Engineer: What is the target?

Analyst: HicA, the toxin of a toxin-antitoxin system from Pseudomonadota. The site spans a helix bearing a run of greasy side chains, the turn after it and neighbouring strands. Every structure and outcome here is computed, not measured.

Engineer: The binder is a nanobody, numbered sequentially like the target.

Target: MKSRHRKTLEAIFRTPTSAAVVFSDIEALVIHLGGQVLEREGSRVRLVLGDVQWRCHRPPSGKEAKKYQVEEAREFLQRAGVEP

Starting nanobody: EVQLVESGGGLVEAGGSLRLSCVASGLTASEYTLAWFRQVPGQEREFVSHISTDGDFSYYADSVKGRFTISRDNAKNAMYLQMNELKPDDTAVYYCAALKPSRTSYTYGLDLYFWGQGTQVTVSS

What happens in CDR2 with Asp56 to Trp?

Analyst: Predicted binding is essentially unchanged. Asp56 hydrogen-bonds to the target's His32 and, through its backbone, to Arg6. Trp instead lies against Met1, His32 and Leu33, apparently an even trade of polar bonds for packing. The starting design remains the current lead.

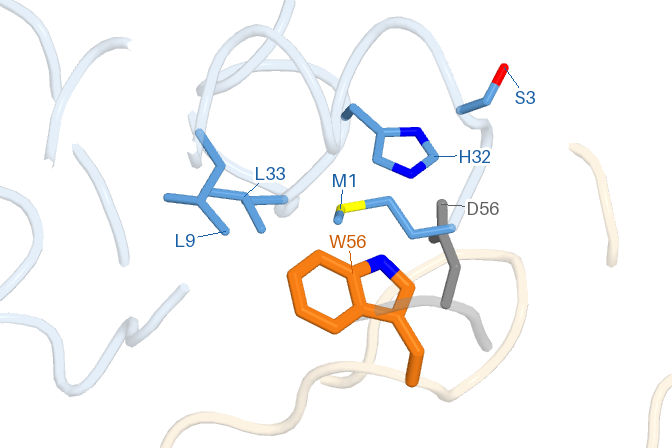
Asp56 to Trp near the target's Met1, His32 and Leu33, with the old side chain gray, the new one orange and target residues blue. Each close-up shows one of several predicted models, with close polar atoms joined by dashes; the text goes by what most predictions agree on, which may be fewer bonds.

Engineer: And Ser102 to Trp, in CDR3?

Analyst: That is predicted to be very damaging. Ser102 only grazes the target's Ile31 and Gly35, and with Trp no reliable complex emerges. There may be no room for so large a ring.

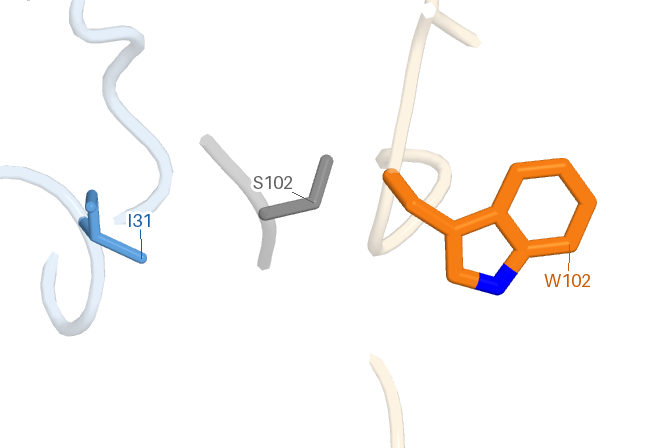
Ser102 to Trp, overlaid on the earlier pose, beside the target's Ile31.

Engineer: What about Ser105 to Val, in the same loop?

Analyst: The mutation is predicted to be tolerated, with no gain. Both side chains merely brush the target's Glu39, so the lead stands.

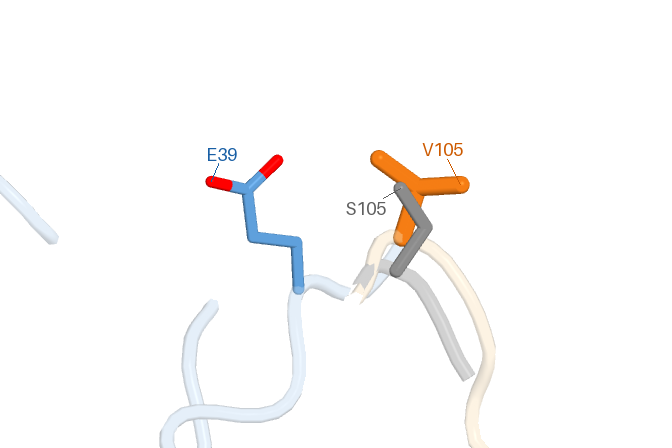
Ser105 to Val beside the target's Glu39.

Engineer: How does Asp54 to Glu fare in CDR2?

Analyst: It is about level by the score. Asp54 skims the target's His32, while the longer Glu finds no lasting partner. Contacts appear elsewhere, but not to any net benefit.

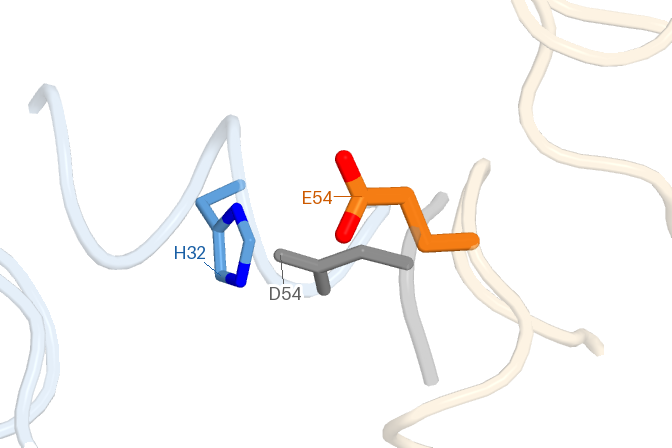
Asp54 to Glu near the target's His32.

Engineer: And Tyr59 to Leu, also in CDR2?

Analyst: This variant is expected to be a much stronger binder and becomes the current lead. Tyr59 hydrogen-bonds to the target's Leu33 backbone and rests against Leu33, Leu49, Gly81 and Val82. Leu keeps only Leu49, but the binder's His50 now bonds to that backbone and framework Phe47 reaches the target's Asp51. The binder's Arg103 loses Ile31. A smaller hydrophobic side chain may let its neighbours seat better.

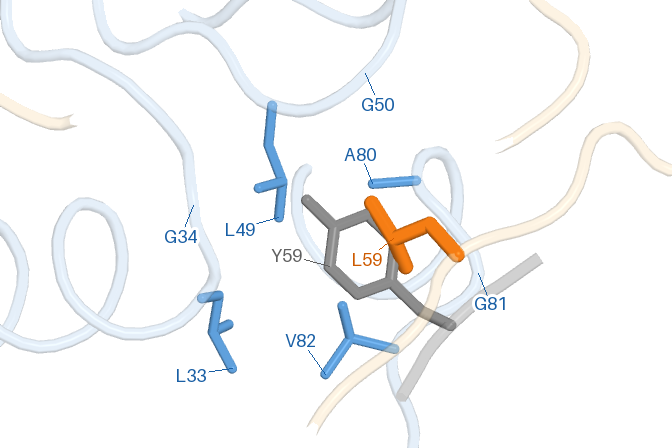
Tyr59 to Leu among the target's Leu33, Leu49, Ala80, Gly81 and Val82.

Engineer: What does Tyr113 to Thr do in CDR3?

Analyst: Predicted binding stays about the same, as does the lead. Tyr113 hardly reaches the target's Gly50 and Thr has no steady contact, so the ring seems dispensable.

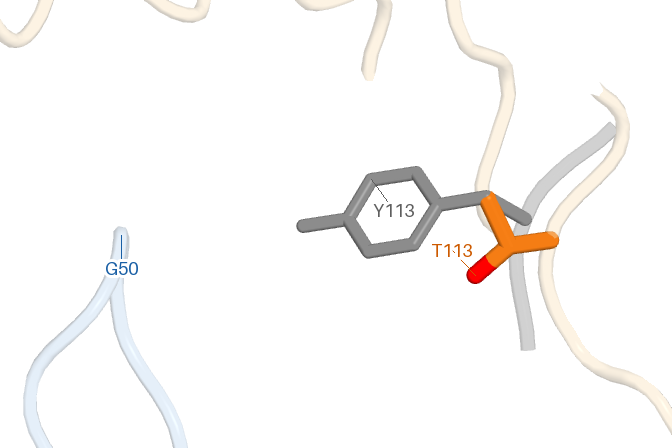
Tyr113 to Thr near the target's Gly50.

Engineer: And next door, Leu112 to Trp?

Analyst: By the model, it is about as likely to bind as the lead, which stays. Either residue leans on the target's Leu38, and the binder's Arg103 replaces Pro101 against Ile31. The extra bulk seems to add little.

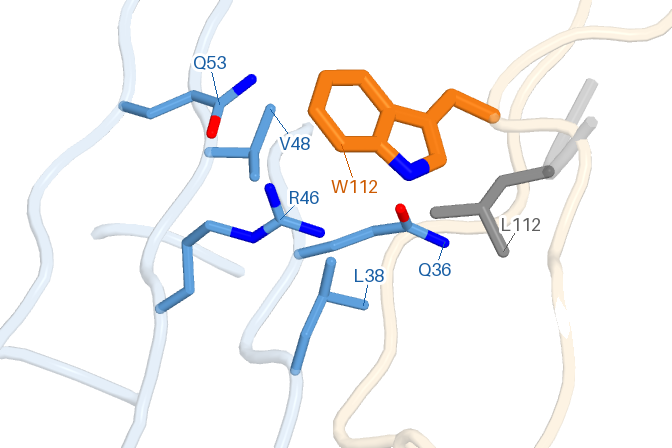
Leu112 to Trp near the target's Gln36, Leu38 and Arg46.

Engineer: What about Pro101 to Val, in CDR3?

Analyst: Predicted binding is sharply reduced. Pro101 sits against the target's Ile31 and Gly34, whereas Val scarcely meets Ile31. The nanobody shifts, breaking backbone-directed hydrogen bonds from its Thr33 to Gly34 and its Ser102 to Val37. Proline's rigid ring probably shapes the loop for this surface.

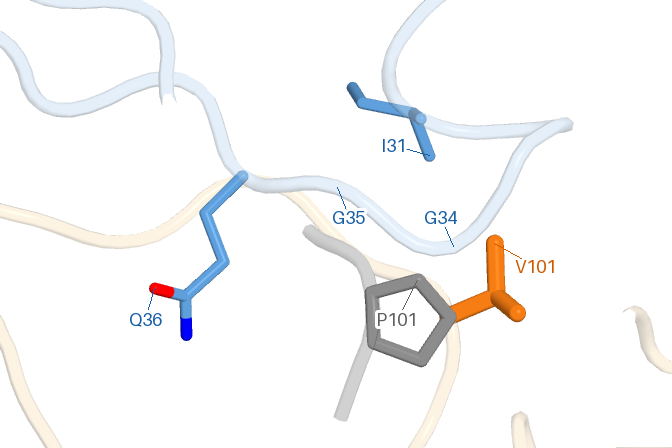
Pro101 to Val by the target's Ile31, Gly34, Gly35 and Gln36.

Engineer: How about Ser52 to Phe, in CDR2?

Analyst: It is far inferior by the score. Ser52 lightly touches the target's His32 and Leu33, and the model cannot confidently place the Phe variant. The ring may crowd the end of the helix.

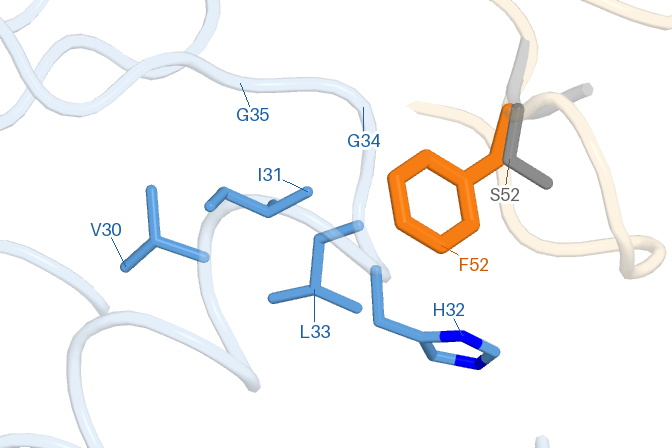
Ser52 to Phe, overlaid on the earlier pose, with the target's Val30 through Gly35.

Engineer: And nearby, His50 to Phe?

Analyst: That variant is much less likely to bind, by the model. His50 hydrogen-bonds to the target's Leu33 backbone and covers Gly34. With Phe the docking becomes uncertain, plausibly because its ring cannot make that bond.

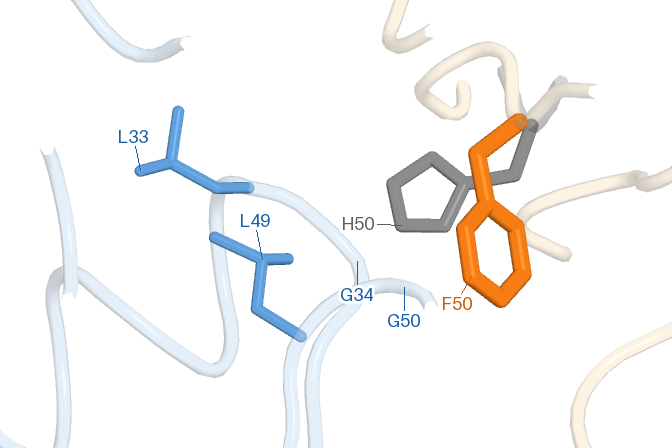
His50 to Phe near the target's Leu33, Gly34 and Leu49.

Engineer: What does Ser52 to Lys give?

Analyst: A much weaker binder is expected. Serine's slight contact with the target's His32 and Leu33 again gives way to an unsettled complex. Lys and Phe differ chemically but both outsize Ser, suggesting that space is the limit.

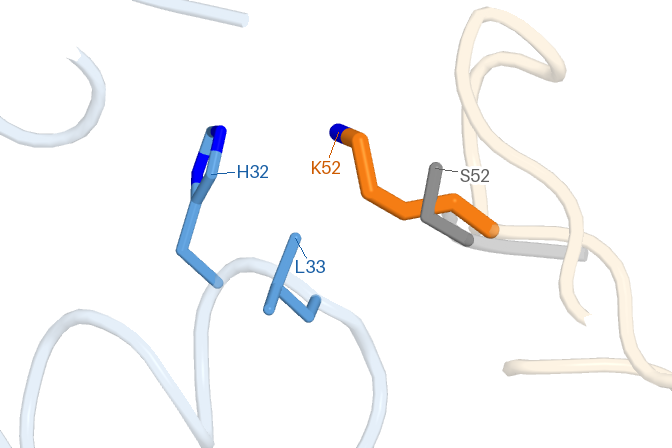
Ser52 to Lys beside the target's His32 and Leu33.

Engineer: And Phe57 to Asn, in CDR2?

Analyst: The mutation is predicted to be severely damaging. Phe57 nestles against the target's Leu33 and Val82, and Asn yields no dependable binding mode. A small polar amide is probably poor cover for this greasy patch.

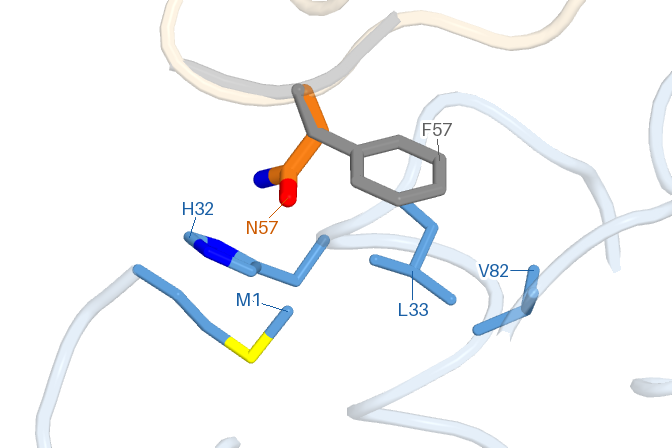
Phe57 to Asn, overlaid on the earlier pose, with the target's Met1, His32, Leu33 and Val82.

Engineer: What about Gly109 to Leu, in CDR3?

Analyst: Predicted binding is improved, making this the current lead. Gly109 has no stable contact, while Leu reaches the target's Val48, likely adding hydrophobic burial. The binder's Ser102 also gains hydrogen bonding to Gln36, and its Arg103 trades packing on Glu39 for Ile31.

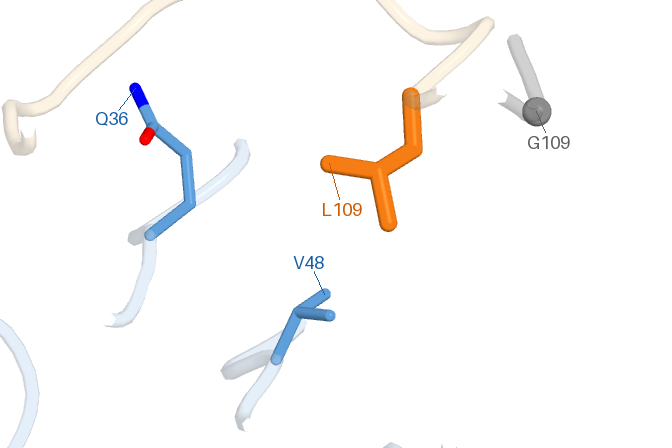
Gly109 to Leu near the target's Gln36 and Val48.

Engineer: And Thr53 to Ser, in CDR2?

Analyst: It is superior by the score and takes over as the current lead. Neither residue holds a contact with the target, though the binder's Leu109 replaces Leu99 against Gln36. The contacts do not really explain the gain.

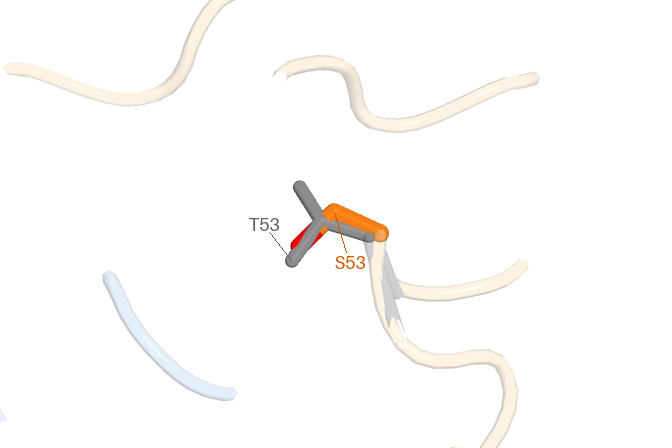
Thr53 to Ser, with no target residue close enough to draw.

Engineer: How does Thr107 to Ile fare in CDR3?

Analyst: It is expected to be a weaker binder. Thr107 grazes the target's Leu38 and Arg40, and Ile only grazes Arg46. The binder's Leu109 hands Gln36 back to Leu99, so the effect may be indirect.

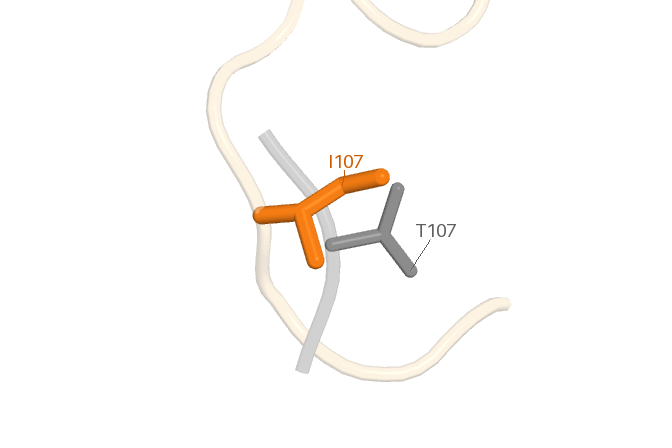
Thr107 to Ile, with no target residue near enough to show.

Engineer: And Leu112 to Tyr?

Analyst: Predicted binding is greatly reduced. In this lead Leu112 rests on the target's Gln36. Tyr lies on Leu38 and hydrogen-bonds to Arg46, but the nanobody moves, taking its Pro101 off Ile31 and Gly34 and its Leu59 off Ala80. Trp was tolerated in an earlier lead, so size alone is an unlikely cause. The new bond may favor a poorer orientation.

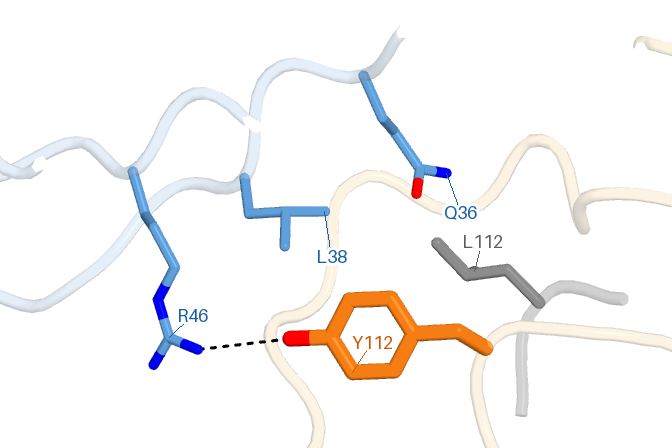
Leu112 to Tyr with the target's Gln36, Leu38 and Arg46.

Engineer: Which design is best overall?

Analyst: The one combining Tyr59 to Leu, Gly109 to Leu and Thr53 to Ser. It is far superior to the start by the score, with a confidently modelled interface.

Its sequence: EVQLVESGGGLVEAGGSLRLSCVASGLTASEYTLAWFRQVPGQEREFVSHISSDGDFSLYADSVKGRFTISRDNAKNAMYLQMNELKPDDTAVYYCAALKPSRTSYTYLLDLYFWGQGTQVTVSS

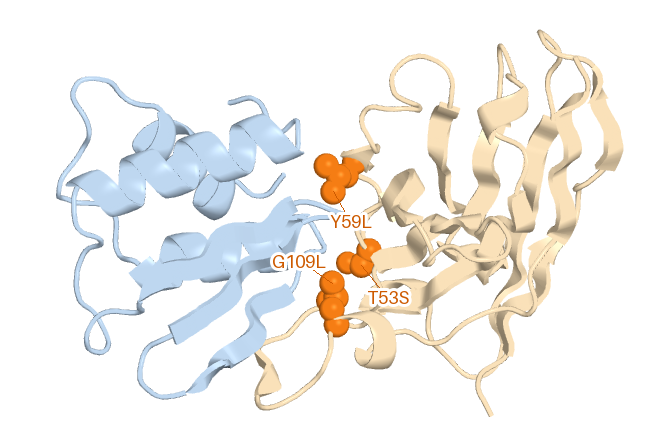
The final complex, with the target pale blue, the binder pale orange and side chains that differ from the start as orange spheres.

Engineer: So what does this target want from a binder?

Analyst: The predictions favor hydrophobic cover in CDR2, with Phe57 on the target's Leu33 and Val82, and Leu rather than Tyr at 59 on Leu49 and Ala80. They favor a hydrogen-bonding His50 at the target's Leu33 backbone, and small serines at 52 and 53.

In CDR3, they favor rigid Pro101 against the target's Ile31 and Gly34, and Leu109 against Gln36 and Val48. The binder's Ser102 and Thr104 pair backbone to backbone with the strand at Val37 and Glu39, while its Arg103 forms a salt bridge with Glu27.

Binder positions 54, 56, 105 and 113 each tolerate the one substitution tried. The predictions argue against bulk at 52 or 102, Phe at 50, Asn at 57, Val at 101, Ile at 107 and Tyr at 112.